# Designing a minibinder against a bacterial DUF2911 domain-containing protein

Target sequence: MLIRGAVTLLAGLMALPLEAQELPGCWRRGNPAALAERASPPDSAVATVDGARIKVCYSRPSARGRTIMGGLVPYGEPWRLGANEATSIHLPFAAEIAGVRVEPGSYSLYVIPGETEWTVAVNRSVERWGIPIDDGVRAQDVGRGTVPVERLDQHVEQLTLRFGSVRQGATELIVEWEHTRVRIPIRKL

Starting binder: MTLHERFRALAAEYARTPEGRADVERYRRLFPGDSDDLSPFLSRGMTRFVVARDPELARYVEQLAM

Backbone model:
């Protein structure tokens, strides 16, 4: 009897994500064909903080020669931090997001861009289209914080959300598009 | 009326035209579910119809279609 098959099965199992923490899937409206046709494709980013996974789900619009900050994304108005569905963040632990205390769970994020700082709103309405951000949505804000704007020399064509380095139970959700970067602090409580 | 309410009213008008009915049928094949909210609909026909009748919605429609 050959032992080679058992090794293959173990190798396949070892490729699974560590911890096997069960975070919700990204909520998407539309079947796979609809998602494949989108101008702003769905995406996600993951980090491991103290052995537990956190995830952000969003859609990635491209600039396509448009003026983004102050144009397509007006200053002083709510923006869904993406396209299509609401941008969501999923945490298996209590945390602060831009200074906003949250319990373990799923939240949407939206922002109010300014020229030198953004307001970051953490909101309980998750499974929705990302517009409108009306009174009904805003009534579900957990809280708001602010983050400074950084200017990028290099043009970032497609919106990118990614986690920065994890240290001492903390990280940043880094947002880059066009010539704008903001860093949204996330700290495990 | 909010911008979103104005958009939905015109989208409903569009959906009752022959071109609009065809677009709605295509939309429902792509977005199966029980929602009557067609706001995510990205049809060029709907966009033209809405903006022609309410030009103040042009930026809002562009943001919807982002």
């Amino acid at each position: 009897m050959l032992i080679r098959g058992a090794v293959t099965l173990l190798a396949g199992l070892m490729a699974l994500p560590l911890e096997a923490q069960e975070l919700p899937g990204c909520w998407r409206r539309g079947n796979p064909a609809a998602l494949a046709e989108r101008a702003s494709p769905p995406d996600s980013a993951v980090a491991t903080v103290d052995g537990a996974r956190i995830k952000v789900c969003y859609s990635r619009p491209s600039a396509r020669g448009r003026t983004i900050m102050g144009g397509l994304v007006p200053y002083g108005e709510p923006w869904r931090l993406g396209a299509n569905e609401a941008t969501s963040i999923h945490l298996p632990f209590a945390a602060e997001i831009a200074g906003v205390r949250v319990e373990p769970g799923s939240y949407s994020l939206y922002v109010i861009p300014g020229e030198t700082e953004w307001t970051v709103a953490v909101n309980r309405s998750v499974e929705r289209w990302g517009i409108p951000i009306d009174d009904g949505v805003r009534a579900q804000d957990v809280g708001r914080g602010t983050v400074p704007v950084e200017r990028l020399d290099q043009h970032v064509e497609q919106l990118t959300l990614r986690f920065g380095s994890v240290r001492q139970g903390a990280t940043e959700l880094i947002v880059e598009w066009e010539h704008t970067r903001v860093r949204i602090p996330i700290r495990k409580l | 009326m909010t911008l979103h309410e104005r958009f939905r009213a015109l989208a409903a008008e569009y959906a009752r035209t022959p071109e609009g009915r065809a677009d709605v049928e295509r939309y429902r094949r792509l977005f199966p579910g029980d929602s009557d909210d067609l706001s995510p609909f990205l049809s060029r026909g709907m966009t033209r119809f809405v903006v022609a009748r309410d030009p103040e919605l042009a930026r809002y429609v562009e943001q919807l279609a982002m």

None of these binders has been made or assayed, so every structure and outcome is a computed prediction.

## 1. D34N and P40A

Q: The starting binder is our template until a mutant outranks it. Its loop residue Asp34 has no steady target contact, while Pro40 packs on the target's Arg29 and Trp129. What happens with D34N and P40A?

A: The mutant ranks lower and is set aside. Ala40 keeps the same partners, and Asn34 grazes target Arg29. The contacts explain little, though losing proline's rigidity or aspartate's charge may matter.

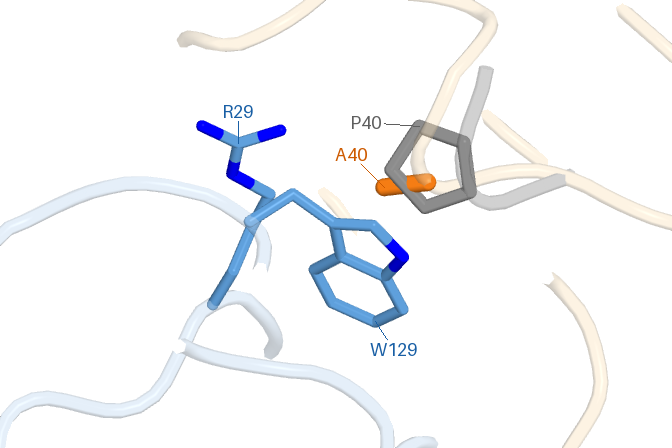
P40A beside target Arg29 and Trp129, with the old side chain gray, the new one orange and target residues blue. In every panel, a dashed line is a polar contact in that particular model; the description keeps to bonds found in a majority of the models.

## 2. L30M and E62L

Q: In binder helix 2, Leu30 packs on the target's Ala33 and Ala34 and shares a backbone hydrogen bond with its Asn31. In helix 4, Glu62 forms a salt bridge with target Arg66 and rests on target Leu72. How do L30M and E62L fare?

A: They rank far lower, with no reliable binding pose. Leucine cannot form the salt bridge, and flexible methionine may fit the alanines less well.

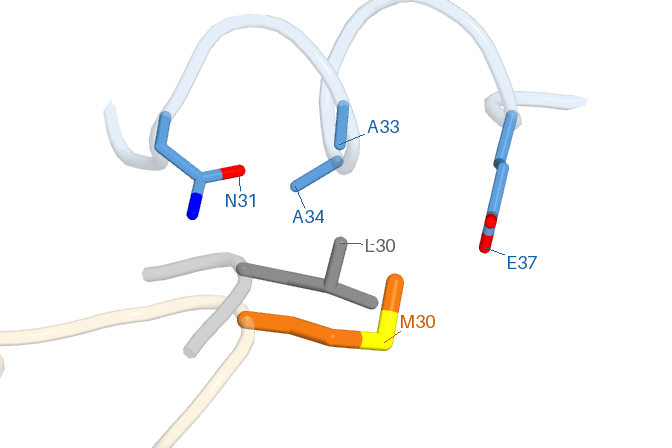
L30M with target Asn31, Ala33, Ala34 and Glu37.

## 3. L30E, S35H and S39A

Q: Binder Leu30 covers the target's alanines, Ser35 hydrogen-bonds to target Arg29, and Ser39 has no lasting contact. What follows from L30E, S35H and S39A?

A: The mutant ranks far lower and cannot be placed confidently. One plausible cause is a negative charge on a nonpolar patch near the target's Glu37.

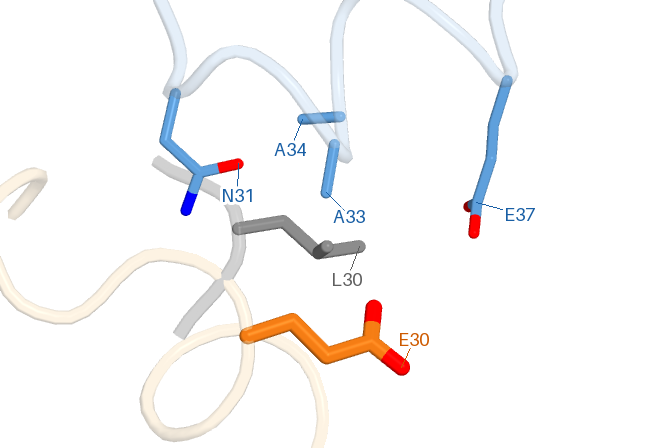
L30E with target Asn31, Ala33, Ala34 and Glu37.

## 4. F31L, Q63E and L64I

Q: The binder's loop residue Phe31 lies against target Arg29, Gly30 and Ala34. In helix 4, Gln63 hydrogen-bonds to the backbone of target Leu72 and, through its own backbone, to target Arg80, while Leu64 packs on target Ile131. What about F31L, Q63E and L64I?

A: This combination ranks far lower, and its pose is uncertain. Leucine lacks a flat ring, and glutamate lacks glutamine's hydrogen-bond donor, but no single substitution can be blamed.

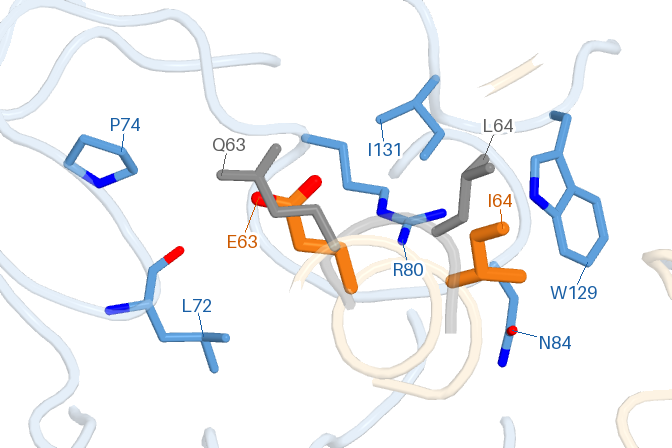
Q63E and L64I with target Leu72, Pro74, Arg80 and Ile131.

## 5. L30R, F31L and L64F

Q: Binder Leu30 and Phe31 share the surface around target Ala34, and Leu64 meets target Ile131. Where do L30R, F31L and L64F rank?

A: Far lower, with no dependable pose. Altering two neighboring hydrophobic residues at once may undo the packing around the target's Ala34.

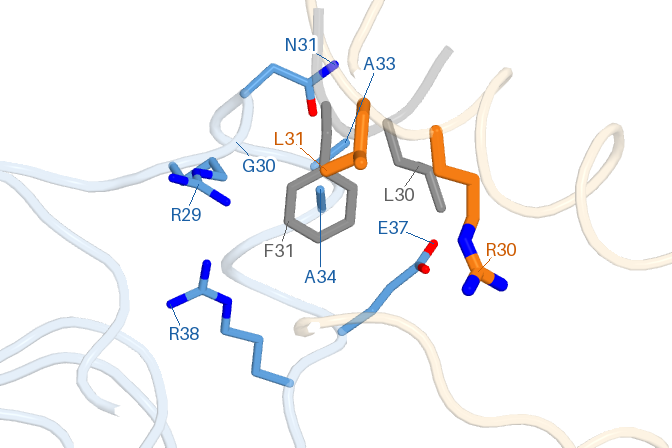
L30R and F31L with target Arg29, Gly30, Ala33, Ala34 and Arg38.

## 6. L30F and Q63P

Q: Binder Leu30 sits on the target's alanines, and Gln63 bonds to target Leu72 and Arg80. What do L30F and Q63P do?

A: The mutant ranks far lower, and no convincing complex emerges. Proline removes the side-chain amide and probably distorts helix 4, while phenylalanine may be too bulky.

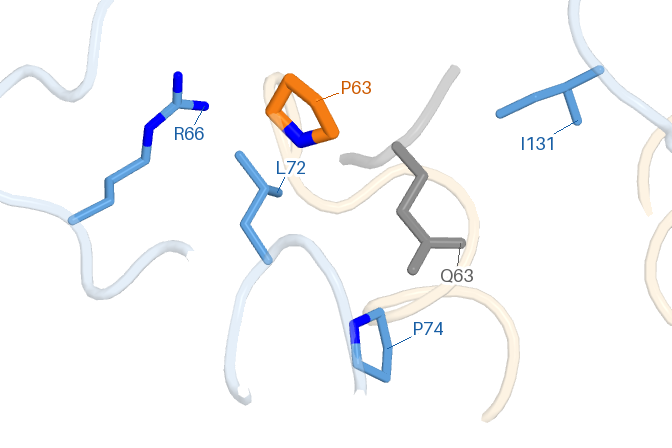
Q63P, laid onto the template's pose, with target Arg66, Leu72, Pro74 and Ile131.

## 7. Q63V and M66L

Q: Near Gln63 and its hydrogen bonds, the binder's terminal Met66 packs among target Pro61, Leu72, Trp79, Ala83 and Trp177, its backbone bonding to target Ser40. How do Q63V and M66L compare?

A: They rank far lower, leaving the pose unresolved. Valine's side chain cannot hydrogen-bond, and branched leucine may not follow slender methionine into this hydrophobic pocket.

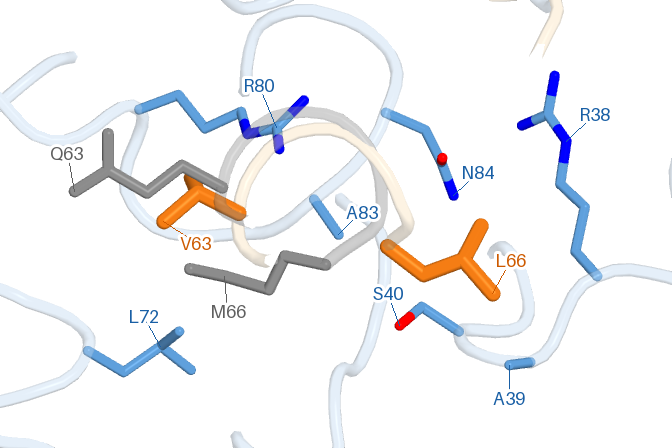
M66L and Q63V with target Ser40, Leu72, Arg80 and Ala83.

## 8. R29Q and P40G

Q: The binder's Arg29, in helix 2, bonds through its backbone to target Asn31. Binder Pro40 rests on the target's Arg29 and Trp129. What comes of R29Q and P40G?

A: The mutant ranks lower. Gln29 keeps the backbone bond, but Gly40 only brushes target Arg29, and binder Tyr60 leaves target Ile131. Glycine probably offers too little surface and too much flexibility.

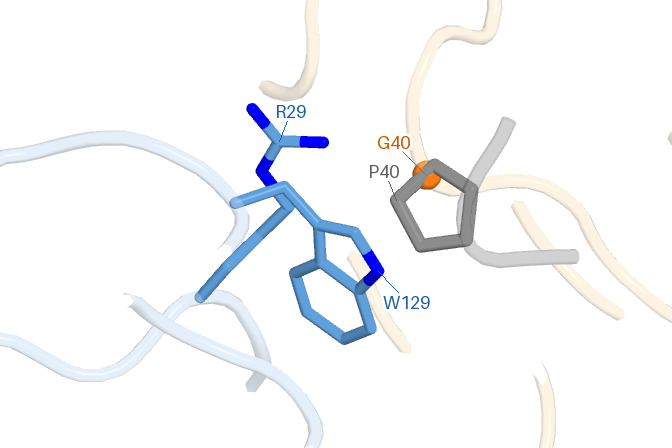
P40G with target Arg29 and Trp129.

## 9. S35I and L64A

Q: Binder Ser35 hydrogen-bonds to target Arg29, and Leu64 leans on target Ile131. What is the effect of S35I and L64A?

A: The pair ranks far lower, without a trustworthy pose. Isoleucine has no hydroxyl, and alanine is probably too short to pack as leucine does. Either could be responsible.

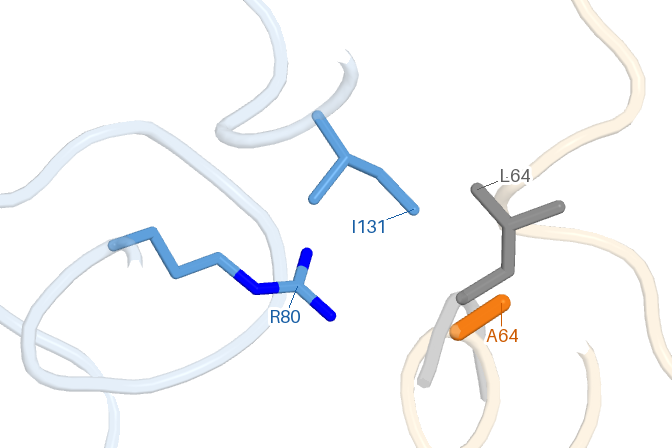
L64A with target Arg80 and Ile131.

## 10. Y27M, F31Y and D37A

Q: Binder Tyr27, in helix 2, and Asp37, in the loop, only skim target Arg29. Phe31 packs on target Arg29, Gly30 and Ala34. What happens with Y27M, F31Y and D37A?

A: The mutant ranks higher and becomes the template, carrying all three substitutions forward. Tyr31 keeps the ring's packing and adds a hydrogen bond to target Arg38. Met27 has no steady contact, and Ala37 still skims target Arg29. The added hydroxyl is the likeliest explanation, though it is not tested alone.

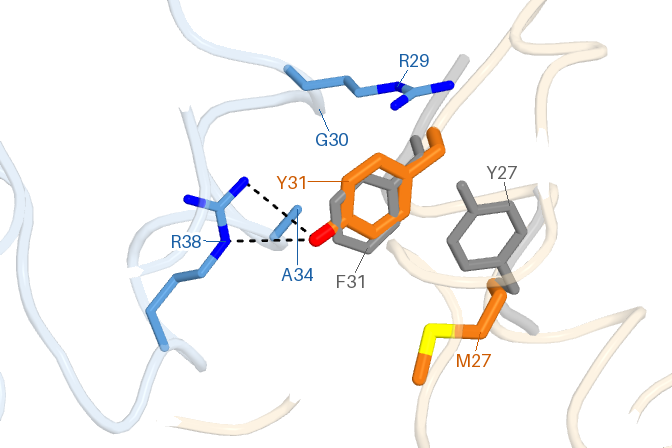
F31Y and Y27M with target Arg29, Gly30, Ala34 and Arg38.

## 11. Y31H, D34S and V61T

Q: In this template, binder Tyr31 packs around target Gly30 and bonds to target Arg38, Asp34 forms a salt bridge with target Arg29, and Val61 has no steady contact. How do Y31H, D34S and V61T fare?

A: They rank far lower. His31 retains only target Ala34, and neither Ser34 nor Thr61 engages the target. Binder Phe41 now meets target Arg29 and Trp129, but binder Pro40 and Tyr60 lose packing. The smaller ring and missing salt bridge probably both contribute.

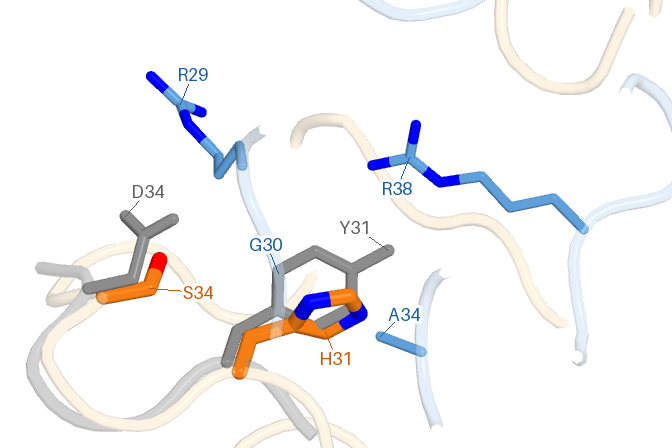
Y31H and D34S with target Arg29, Gly30, Ala34 and Arg38.

## 12. A9E, L30S and S39A

Q: Binder Ala9, in helix 1, has no steady contact, Leu30 covers the target's alanines, and Ser39 grazes target Trp129. What about A9E, L30S and S39A?

A: This mutant ranks lower. Ser30 keeps the backbone bond to target Asn31 but loses the packing, while Glu9 and Ala39 hold no contact. Binder Arg26 also loses a salt bridge to target Glu37. Serine seems too small and polar for the patch.

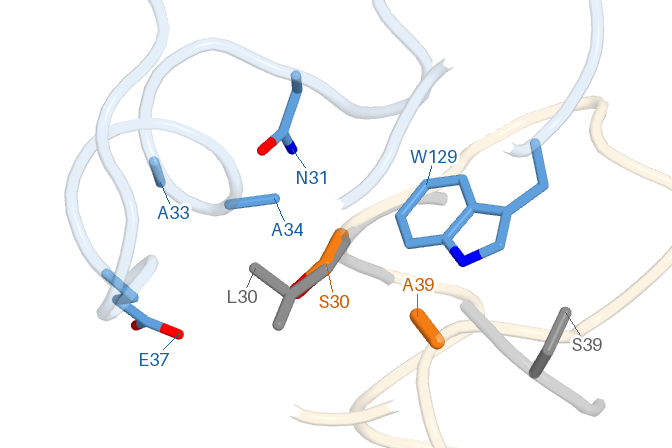
L30S and S39A with target Asn31, Ala33, Ala34, Glu37 and Trp129.

## 13. Y31K and D36N

Q: Binder Tyr31 spans the target's Arg29 and Arg38, and Asp36 lightly touches the former. Where do Y31K and D36N rank?

A: Far lower, and the binder finds no reliable position. Lysine gives up the ring and, like the loss of aspartate, makes the loop more positive, which the target's arginines probably repel.

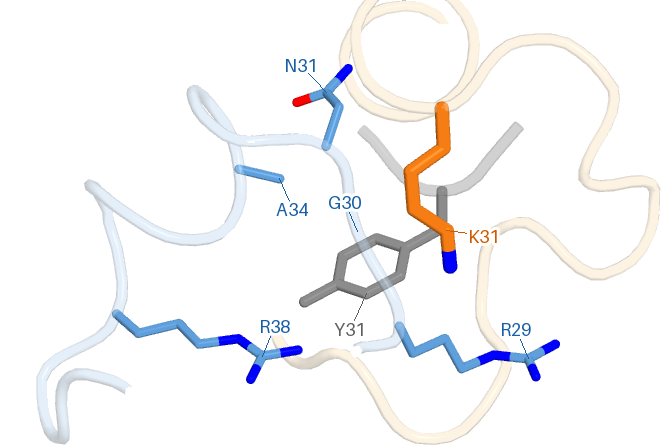
Y31K with target Arg29, Gly30, Asn31, Ala34 and Arg38.

## 14. R26F and L64Y

Q: Binder Arg26, in helix 2, pairs with target Glu37, and Leu64 packs on target Ile131. What do R26F and L64Y do?

A: The mutant ranks about level, so the template stays. Phe26 hardly reaches target Glu37. Tyr64 packs on target Trp129 and Ile131 and makes backbone hydrogen bonds with target Arg80 and Trp129. These gains may offset the lost salt bridge.

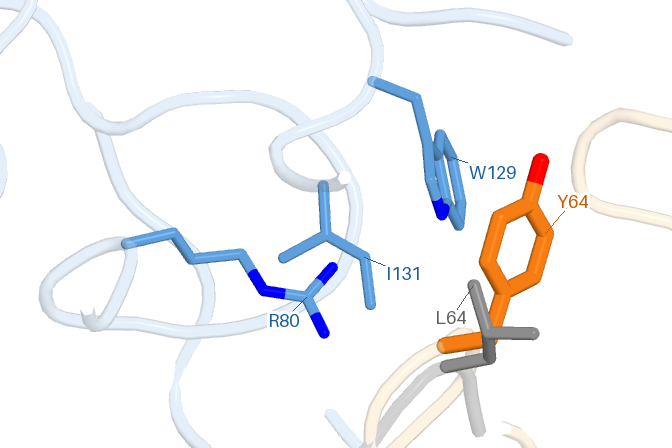
L64Y with target Arg80, Trp129 and Ile131.

## 15. R29Q, A37K and E62Q

Q: The binder's Arg29 backbone bonds to target Asn31, its Ala37 skims the target's Arg29, and its Glu62 contacts target Arg66 and Leu72. What follows from R29Q, A37K and E62Q?

A: The result ranks lower. Gln29 preserves the backbone bond, Lys37 makes no steady contact, and Gln62 merely brushes target Leu72. The lost salt bridge suggests that position 62 benefits from a negative charge.

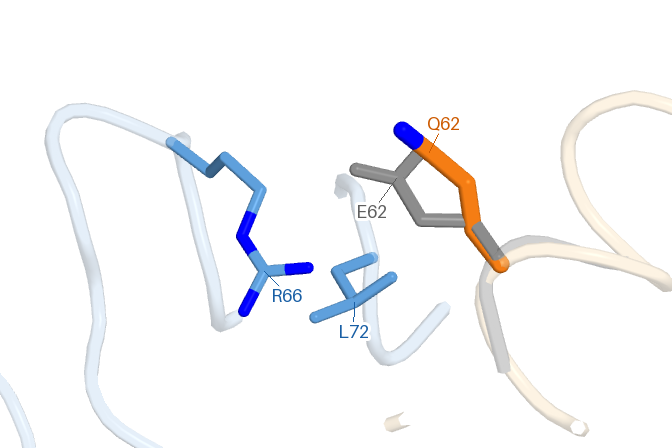
E62Q with target Arg66 and Leu72.

## 16. L30R and Y31H

Q: Binder Leu30 packs on target Ala33 and Ala34, while Tyr31 contacts target Arg29, Gly30, Ala34 and Arg38. How do L30R and Y31H compare?

A: They rank far lower. Arg30 forms a salt bridge with target Glu37, but binder Arg26 loses its own, and target Ala33 is no longer covered. His31 loses both target arginines, and binder Tyr60 leaves target Ile131. An exchanged salt bridge apparently cannot repay these losses.

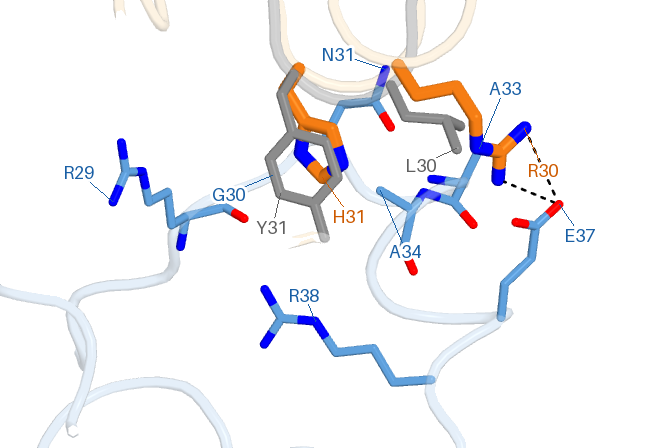
L30R and Y31H with target Arg29, Ala33, Ala34, Glu37 and Arg38.

## 17. Y31R and P40R

Q: Binder Tyr31 and Pro40 both pack on target Arg29, also reaching target Arg38 and Trp129 respectively. What comes of Y31R and P40R?

A: The mutant ranks far lower, with no credible pose. Flexible, positive side chains replace two rings beside the target's arginines, probably adding repulsion to lost packing.

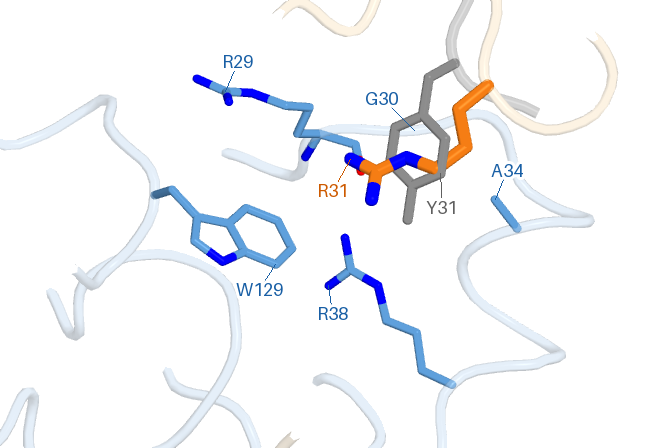
Y31R with target Arg29, Gly30, Ala34, Arg38 and Trp129.

## 18. A37D and L64I

Q: Binder Ala37 skims target Arg29, and Leu64 packs on target Ile131. What happens with A37D, which restores the starting residue, and L64I?

A: The mutant ranks higher and becomes the template. Ile64 keeps its packing and gains a backbone hydrogen bond to target Arg80, while Asp37 grazes target Trp129 and Ile131. Binder Tyr31 now reaches target Trp129, and both it and binder Pro32 form backbone bonds to target Arg29, although binder Asp34 loses its salt bridge. The loop may settle more snugly, but neither substitution can take sole credit. L64I also appears in mutant 4, so its companions there may explain that drop.

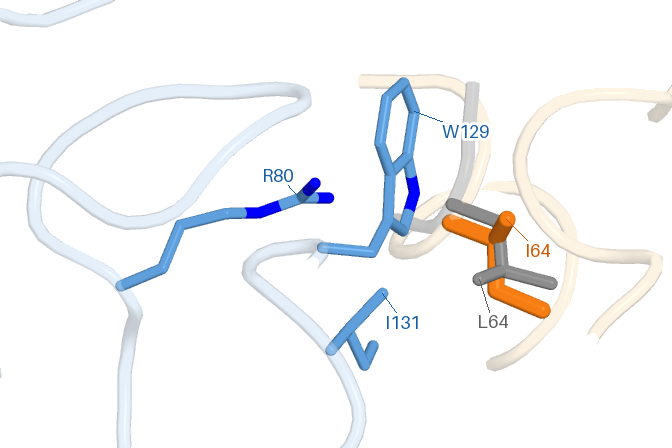
L64I with target Arg80, Trp129 and Ile131.

## What the predictions favor

Mutant 18 is the best design overall. It carries Y27M, F31Y and L64I, ranks far higher than the starting binder and has a confidently predicted interface.

Final binder: MTLHERFRALAAEYARTPEGRADVERMRRLYPGDSDDLSPFLSRGMTRFVVARDPELARYVEQIAM

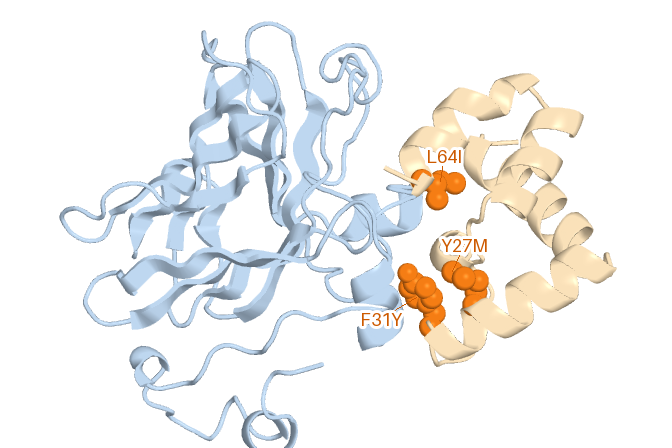
The whole final complex, with the target pale blue, the binder pale orange and side chains that differ from the start as orange spheres.

Every mutant combines substitutions, so preferences at single positions are inferences.

Around the target's Arg29 to Arg38, the predictions favor leucine at binder position 30 to cover the alanines, and tyrosine at 31 to pack flat and hydrogen-bond to target Arg38. Binder Arg26 pairs with target Glu37, and Pro40 offers a rigid surface to target Trp129.

At the binder's C-terminal end, they favor glutamate at 62 for target Arg66, glutamine at 63 for the backbone of target Leu72, and methionine at 66 for the hydrophobic pocket. Position 64 suits a sizable hydrophobic residue, such as isoleucine, joining binder Tyr60 against target Ile131.

The predictions argue against positive charge in the loop facing the target's arginines, smaller or nonaromatic residues at binder position 31, and trimming the side chains at 30, 40 and 64. They also discourage removing the charge at 62 or the amide at 63.